# Reading a nanobody interface, swap by swap

How does a binder grip a surface that is greasy in one spot and charged in the next? This site mixes strand residues, with backbone groups open to hydrogen bonding, with loops that carry exposed hydrophobic side chains beside lysines and glutamates. A binder has to cover the oily parts without leaving the charged and polar ones unanswered.

The target is a bacterial protein of the YhcH/YjgK/YiaL family, and the binder is a nanobody. All structures here are modelled, and whether a swap strengthens, weakens or preserves binding is a computed judgement, not a measurement.

Target sequence: MILDSLENGSRYFPARSAMRAGLDFINKARAENPPDGRYDLDGENLYAIIQSYATAPVAEKLPESHRKYADIQSLLSGEEAIGWHPVEKLEVDTPYSEEKDIMFYRNAHGETLLLLVPGLFAVFYPHDAHKPGCSIDAPRDVRKIVVKVACP

Starting nanobody sequence: QVQLVESGGGSVQAGGSLRLSCAASGRTVNKLTMAWFRQAPGKERENVAVIRRLSDYAYYAESVKGRFTISRDNAKNTVYLQMNSLKPEDTAVYYCAALKHIIVLERSEFWYDYWGQGTQVTVSS

This is the structural model for those sequences.
Amino acid sequence: MILDSLENGSRYFPARSAMRAGLDFINKARAENPPDGRYDLDGENLYAIIQSYATAPVAEKLPESHRKYADIQSLLSGEEAIGWHPVEKLEVDTPYSEEKDIMFYRNAHGETLLLLVPGLFAVFYPHDAHKPGCSIDAPRDVRKIVVKVACP
Amino acid sequence: QVQLVESGGGSVQAGGSLRLSCAASGRTVNKLTMAWFRQAPGKERENVAVIRRLSDYAYYAESVKGRFTISRDNAKNTVYLQMNSLKPEDTAVYYCAALKHIIVLERSEFWYDYWGQGTQVTVSS
Repeated sequence: MILDSLENGSRYFPARSAMRAGLDFINKARAENPPDGRYDLDGENLYAIIQSYATAPVAEKLPESHRKYADIQSLLSGEEAIGWHPVEKLEVDTPYSEEKDIMFYRNAHGETLLLLVPGLFAVFYPHDAHKPGCSIDAPRDVRKIVVKVACP
Repeated sequence: QVQLVESGGGSVQAGGSLRLSCAASGRTVNKLTMAWFRQAPGKERENVAVIRRLSDYAYYAESVKGRFTISRDNAKNTVYLQMNSLKPEDTAVYYCAALKHIIVLERSEFWYDYWGQGTQVTVSS
């Protein structure tokens, strides 16, 4: 798991990597404010989704993970908390869906809440369970970019 | 495991009202995120409204805000779509859909696991 400022993004990934292309798209989107929707950066190997939603209470959500993709997440507007936990010792709630590339886990002790605001990015790998779209104190509207980077 | 059956569709003149029902079985509607989608002739299916599991929090598409209301009746295990001030552009087949979780992509049909058969709504000028 990574959480840092977008200004530090180049410290984590080689030039010309899929991860760098994803961060570059996030920075471009911050400047250009494109509409919500899907953006194919390299077919199914690299794409982004820009979406608008309201946050939900932490207690109403379960941690999720993906196997086929790593996530780069960054807000265009608003604020949210993202729960984080390593998947290693989590109990499965909903088995992996090959079609949707998702599984869900039961809530466990030791969850870390990451605060995400515009200007930051987070990376979640397949071994990172994450609970996105959580309210800090009340439901709030957010616009978020999720870049899906295919795992080898 | 979850089955959804829509009812309450029909024909109505512009400005009229209809209430759609979605009866669920196999799981309580309070433990499902429930949504209504619609598909007009020649158009792609679009989200109309969502009501999140374990809460009354609801989302509405911009085109229906203020006119449509999604609600849940746990005693009848049913979700409703109250449609007021109907317009000809509301003419579509309306589908009830369900998902076991709260997810951020709750407006995308791709994430919904359970679907009803659809019910026709026709709004004449």

Residues are numbered sequentially along each chain, not by an antibody scheme. The starting design is the first "best design so far"; a swap is carried forward only when it replaces that design.

## Y57I

What verdict would you give Y57I, in the binder's CDR2, for binding the target?

Prediction: Unfavourable; binding goes down, and the starting design stays the best so far. Tyr57 packs on the target's Ala54, whereas Ile57 packs on the target's Pro139 instead. The likely reason is that isoleucine, lacking the aromatic ring, cannot replace what tyrosine offers at Ala54.

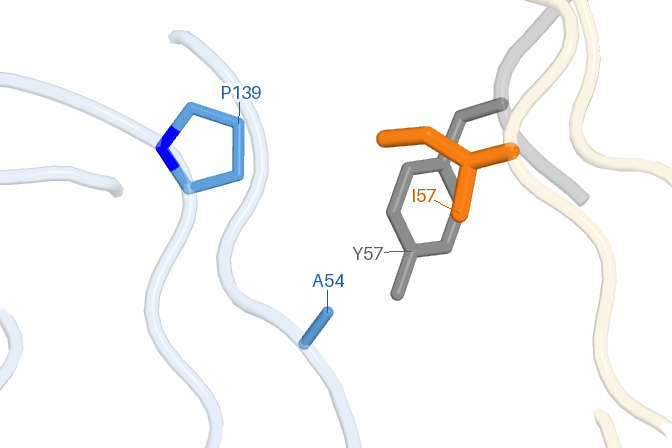
Close-up of Y57I with the target's Ala54 and Pro139; the old side chain is gray, the new one orange and the target's residues blue. These views use one predicted model apiece and draw its polar contacts as dashes; the text counts only contacts that most of the models share.

## R107H

Does R107H, in CDR3, help or hurt?

Prediction: Neither; binding stays about the same, and the best design so far is unchanged. The Arg107 side chain hydrogen-bonds to the backbone of the target's Ser52, while His107 makes only slight contact there. That hydrogen bond is probably worth little overall.

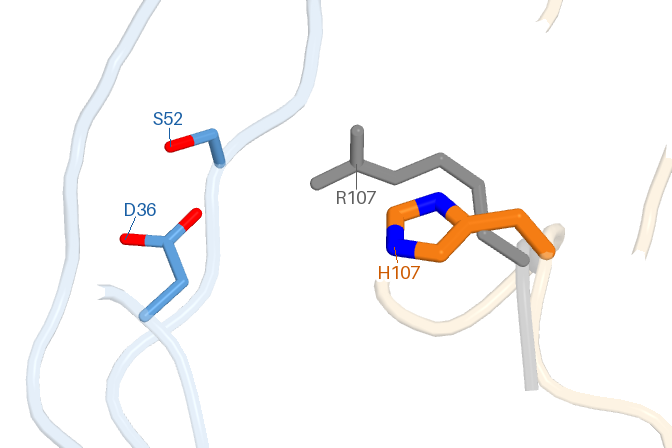
Close-up of R107H with the target's Asp36 and Ser52.

## V104T

If V104T, in CDR3, were adopted, would it be worth keeping for binding purposes?

Prediction: Yes, binding improves with it, and by a large margin, so Thr104 is carried forward in a new best design. Val104 packs on the target's Tyr53 and Pro132. Thr104 keeps Tyr53, gives up the Pro132 contact and gains a hydrogen bond to the target's Gln51. Threonine plausibly suits this spot because it offers a polar group to Gln51 while still packing on Tyr53.

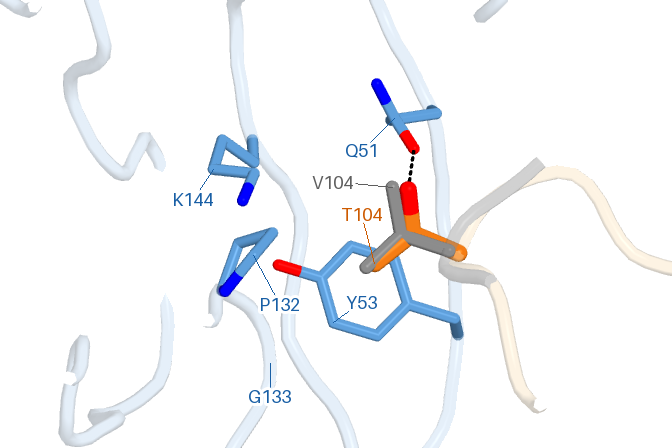
Close-up of V104T with the target's Gln51, Tyr53, Pro132, Gly133 and Lys144.

## S55N

How would you characterise the impact of S55N, in CDR2, on the bound state?

Prediction: The bound state is essentially unaltered, and the best design so far stands. Ser55 makes little contact with the target's Glu60; Asn55 both packs on it and hydrogen-bonds to it. The contacts alone would suggest a gain, so they do not explain the flat result. Perhaps the cost of burying polar groups cancels the benefit.

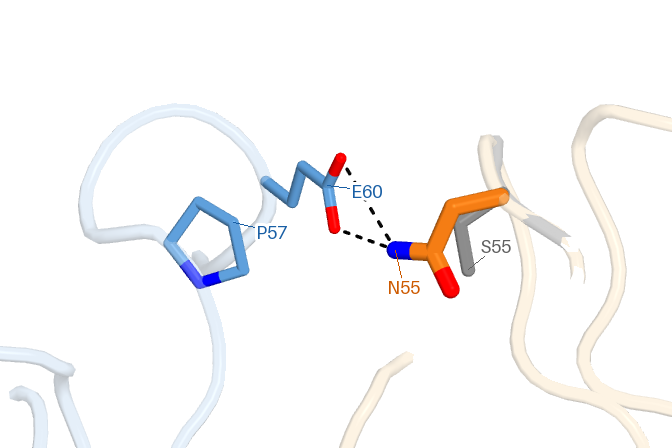
Close-up of S55N with the target's Pro57 and Glu60.

## R52S

Might the R52S variant, changed in CDR2, be expected to bind the target more poorly?

Prediction: Yes, much poorer binding is expected, and the best design so far keeps Arg52. That arginine's side chain hydrogen-bonds to the backbone of the target's Ala54 and Thr55. For the serine, the model finds no placement reliable enough to read contacts from. A plausible reason is size: serine is far shorter than arginine and may not reach the same backbone groups.

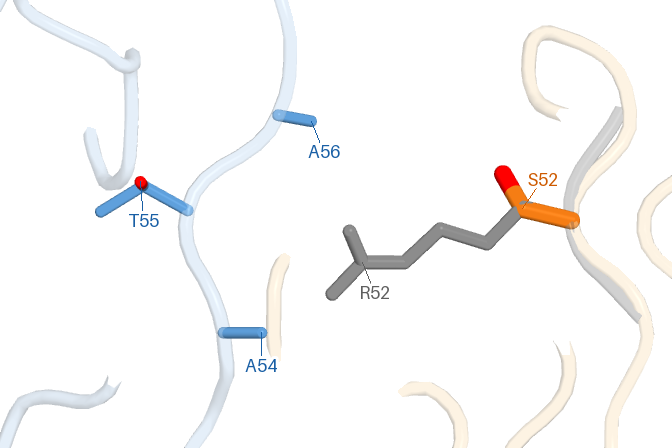
Close-up of R52S, the variant laid onto the earlier design's pose, with the target's Ala54, Thr55 and Ala56.

## I103T

What verdict would you give I103T, in CDR3, for binding the target?

Prediction: Strongly unfavourable; binding goes down sharply, and Ile103 stays. Ile103 packs on the target's Phe104, but Thr103 leaves it and only grazes the target's Lys61. Nearby, Leu105 loses its packing on the target's Ile49, while the backbone of Trp111 gains a hydrogen bond to the target's Lys100. Threonine is smaller and more polar, which probably makes it a poor partner for an aromatic ring.

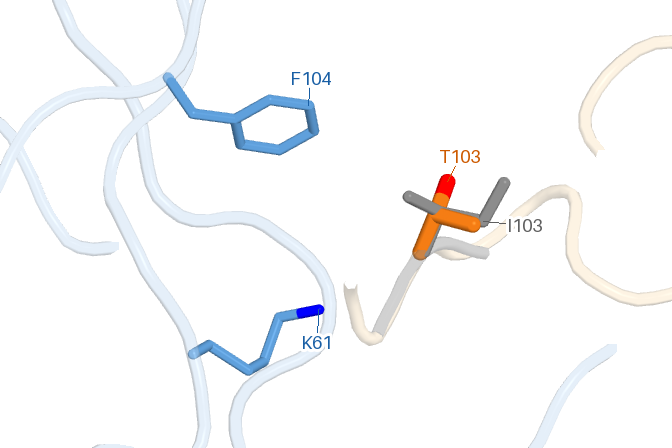
Close-up of I103T with the target's Lys61 and Phe104.

## D113F

Does D113F, in CDR3, help or hurt?

Prediction: Hurts; binding is weaker, and the best design so far keeps Asp113. The aspartate forms a salt bridge with the target's Lys100. Phe113 packs on that lysine instead, and the backbone of Phe110 gains a hydrogen bond to it. These contacts seem not to make up for the lost pairing of opposite charges.

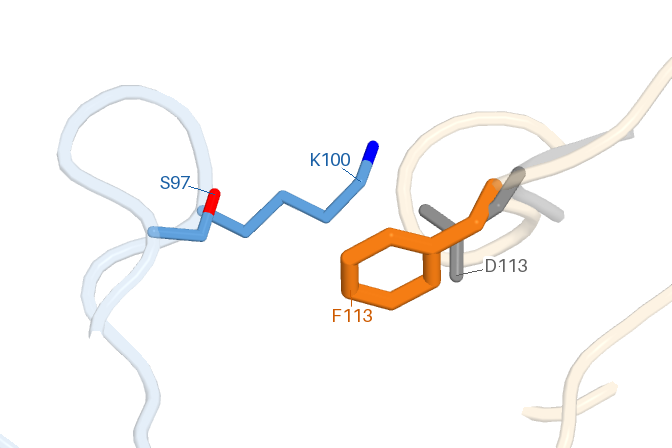
Close-up of D113F with the target's Ser97 and Lys100.

## Y112D + D113T

If Y112D + D113T, neighbours in CDR3, were adopted together, would they be worth keeping for binding purposes?

Prediction: No, binding declines severely with them, and neither is carried forward. Tyr112 has only slight contact with the target's Lys100, while Asp113 holds its salt bridge there. Neither new side chain settles into a dependable modelled position. Threonine has no charge to pair with Lys100, which may be part of the loss, but the share due to Y112D cannot be separated.

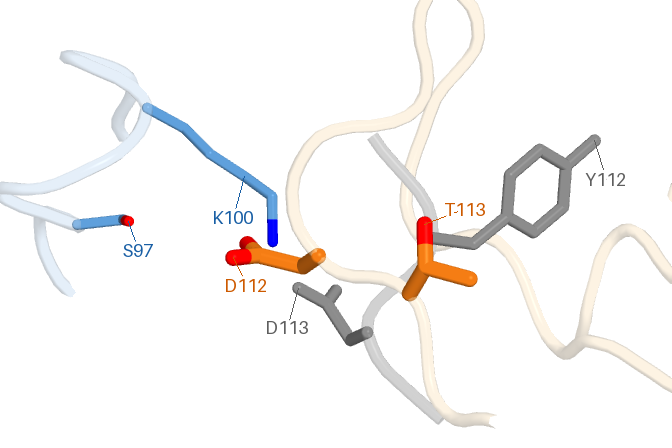
Close-up of Y112D + D113T, the variant laid onto the earlier design's pose, with the target's Ser97 and Lys100.

## I103Q + R107Q

How would you characterise the impact of I103Q + R107Q, both in CDR3, on the bound state?

Prediction: The bound state is strongly destabilised, and the best design so far stands. Ile103 packs on the target's Phe104; Gln103 merely skims Glu64, Ile102 and Phe104. At 107, arginine and glutamine alike have only slight contact with the target's Ser52. Replacing a hydrophobic side chain with a polar one at 103 is the likelier cause, in line with I103T, though R107Q was not tried alone.

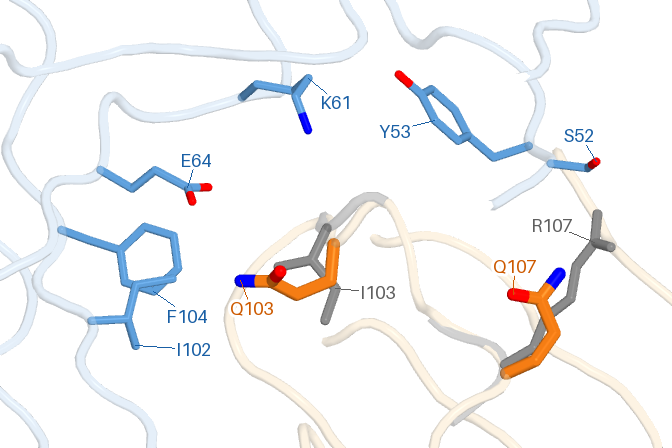
Close-up of I103Q + R107Q with the target's Ser52, Tyr53, Lys61, Glu64, Ile102 and Phe104.

## H101V

Might the H101V variant, changed in CDR3, be expected to bind the target more poorly?

Prediction: No; binding should be similar, and the best design so far is unchanged. His101 hydrogen-bonds to the target's Thr94 and packs on its Phe104. Val101 keeps only the packing, while Thr104 of the binder adds contact with the target's Pro132. Retained hydrophobic contact probably offsets the missing hydrogen bond.

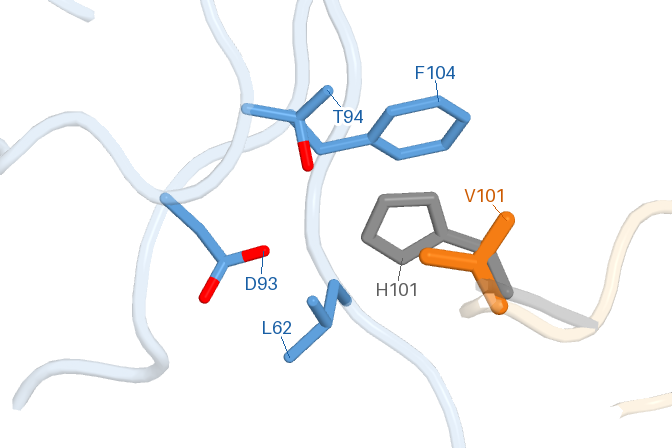
Close-up of H101V with the target's Leu62, Asp93, Thr94 and Phe104.

## T104V + F110V

What verdict would you give T104V + F110V, both in CDR3, for binding the target?

Prediction: Strongly unfavourable; binding goes down sharply, and both original residues stay. Val104 regains packing on the target's Pro132 but loses the hydrogen bond to Gln51. Phe110 packs on the target's Glu99 and Lys100, while Val110 scarcely meets Lys100, even as the Trp111 backbone gains a hydrogen bond to it. The V104T result suggests that losing Thr104 accounts for some of the damage; what F110V adds is unknown.

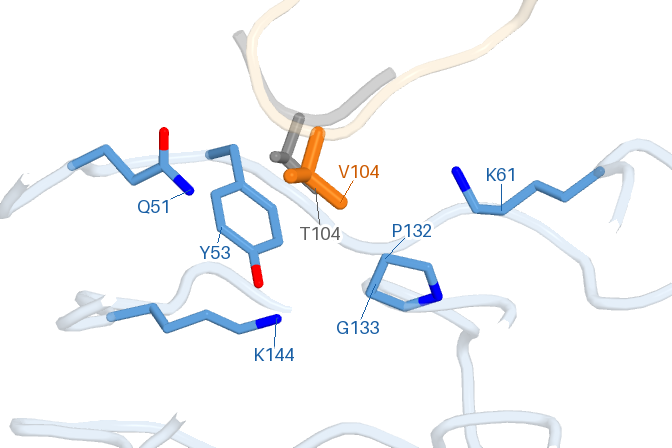
Close-up of T104V with the target's Gln51, Tyr53, Lys61, Pro132, Gly133 and Lys144.

## T28S + S108D

Does T28S + S108D, one swap in CDR1 and one in CDR3, help or hurt?

Prediction: Helps; binding is plainly better, and both swaps are carried forward in a new best design. Yet neither position has a steady target contact before or after. The one recorded gain is elsewhere, where Thr104 now also packs on the target's Pro132. The contacts do not explain the improvement, nor show which swap matters.

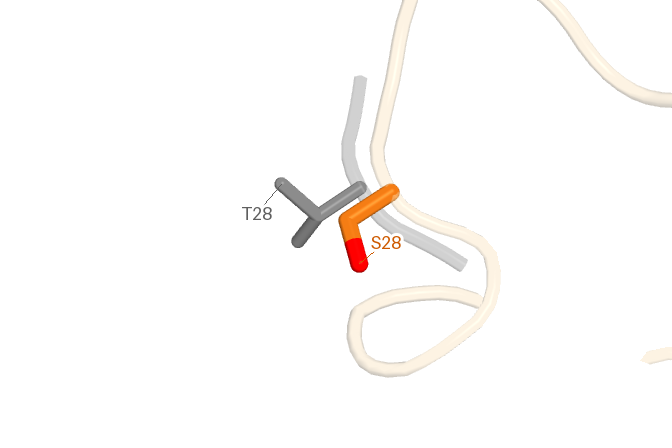
Close-up of T28S, with no target residue close enough to be drawn.

## K100T + F110R

If K100T + F110R, both in the binder's CDR3, were adopted, would they be worth keeping for binding purposes?

Prediction: No, binding declines with them, and the best design so far stands. The binder's Lys100 has only slight contact with the target's Thr94, and Thr100 has none that lasts. Phe110 packs on the target's Glu99 and Lys100; Arg110 just brushes Lys100. The Trp111 backbone gains a hydrogen bond to that lysine, but Leu105 loses the target's Ile49. Placing arginine's positive charge near a lysine may be unfavourable, though the two swaps are not separated.

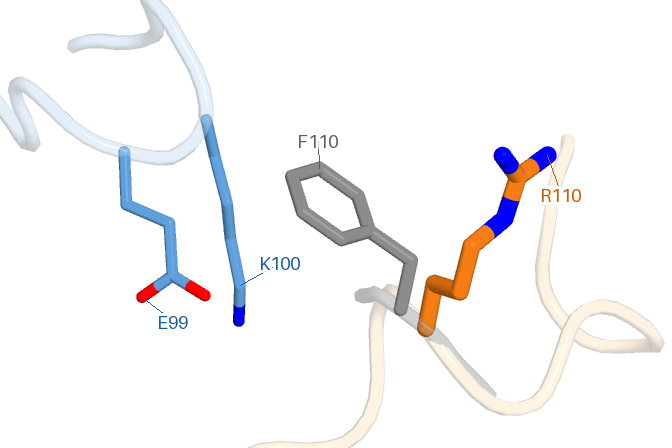
Close-up of F110R with the target's Glu99 and Lys100.

## H101Q + F110H

How would you characterise the impact of H101Q + F110H, both in CDR3, on the bound state?

Prediction: The bound state is destabilised, and neither swap is carried forward. Gln101 keeps both of histidine's contacts, the hydrogen bond to the target's Thr94 and the packing on Phe104. His110 has much less contact with Glu99 and Lys100 than Phe110 does, although the Trp111 backbone gains a hydrogen bond to Lys100. The weaker packing at 110 is the likelier cause, but the pair leaves this unproven.

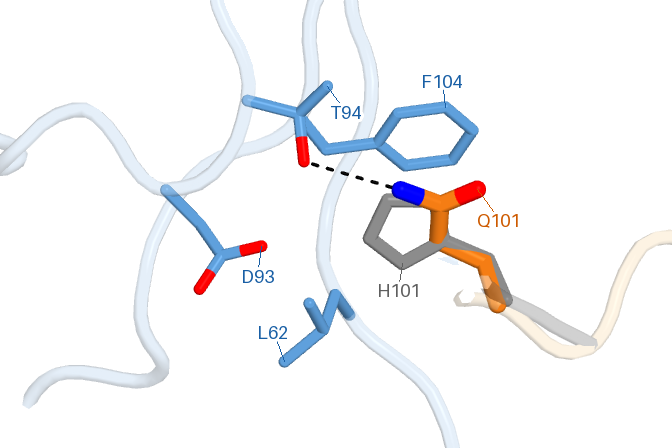
Close-up of H101Q with the target's Leu62, Asp93, Thr94 and Phe104.

## Y57K + W111I

Might the Y57K + W111I variant, changed in CDR2 and CDR3, be expected to bind the target more poorly?

Prediction: Yes, much poorer binding is expected, and the best design so far keeps both aromatic residues. Tyr57 packs on the target's Ala54; Lys57 forms a salt bridge with the target's Asp141 instead. Trp111 packs on the target's Lys100 and Ile102, but Ile111 reaches only Ile102, and Leu105 loses its packing on Gln51. Losing two aromatic side chains probably costs more than the new salt bridge returns, with the shares unresolved.

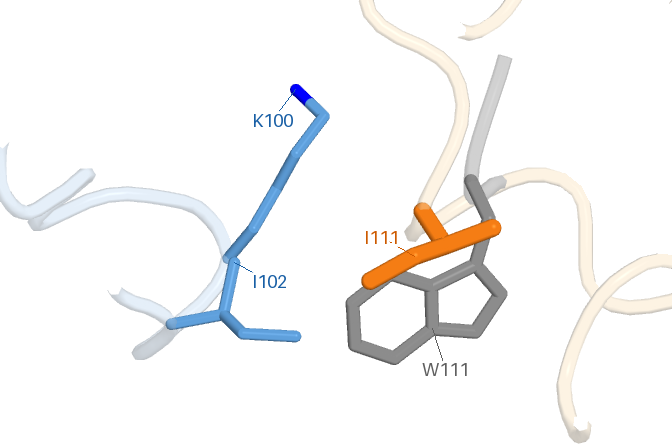
Close-up of W111I with the target's Lys100 and Ile102.

## The best design overall

Which design comes out best? It is the one carrying V104T + T28S + S108D, predicted to bind far better than the starting design.

Final nanobody sequence: QVQLVESGGGSVQAGGSLRLSCAASGRSVNKLTMAWFRQAPGKERENVAVIRRLSDYAYYAESVKGRFTISRDNAKNTVYLQMNSLKPEDTAVYYCAALKHIITLERDEFWYDYWGQGTQVTVSS

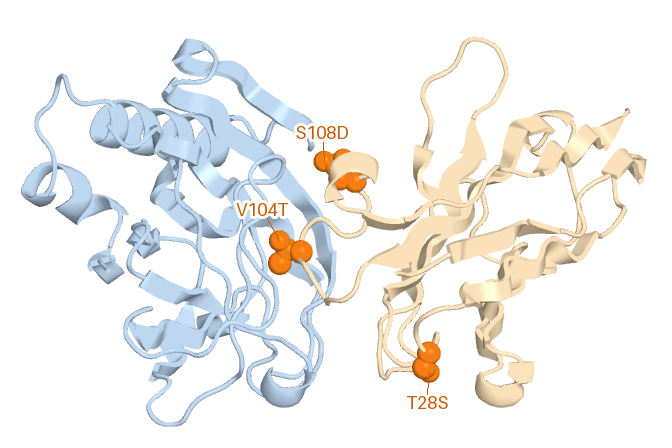
The whole final complex, with the target pale blue, the binder pale orange and the side chains that differ from the start shown as orange spheres.

## What this target wants from a binder

Which positions carry the interface? The predictions most clearly favor keeping Arg52, a long side chain that hydrogen-bonds to the target's strand and loop backbone, and Ile103, a hydrophobic one against Phe104. They favor threonine over valine at 104, where Gln51 and Tyr53 reward a side chain that is both polar and able to pack. Asp113 is favored for its negative charge opposite the target's Lys100, and Tyr57 over isoleucine beside Ala54.

Where is the evidence softer? Phe110 and Trp111 look valuable as aromatic packing near Lys100, but they were changed only alongside other residues. The gain from T28S + S108D belongs to the pair and lacks a contact-based explanation.

Where is there freedom? Asn at 55, Val at 101 and His at 107 are each predicted to leave binding about level, so these positions seem tolerant of those swaps.

What is best avoided? The predictions disfavor a polar side chain facing Phe104 from position 103, a shortened residue at 52 and the loss of negative charge at 113. They also caution against counting contacts: a new hydrogen bond or salt bridge does not guarantee a better binder.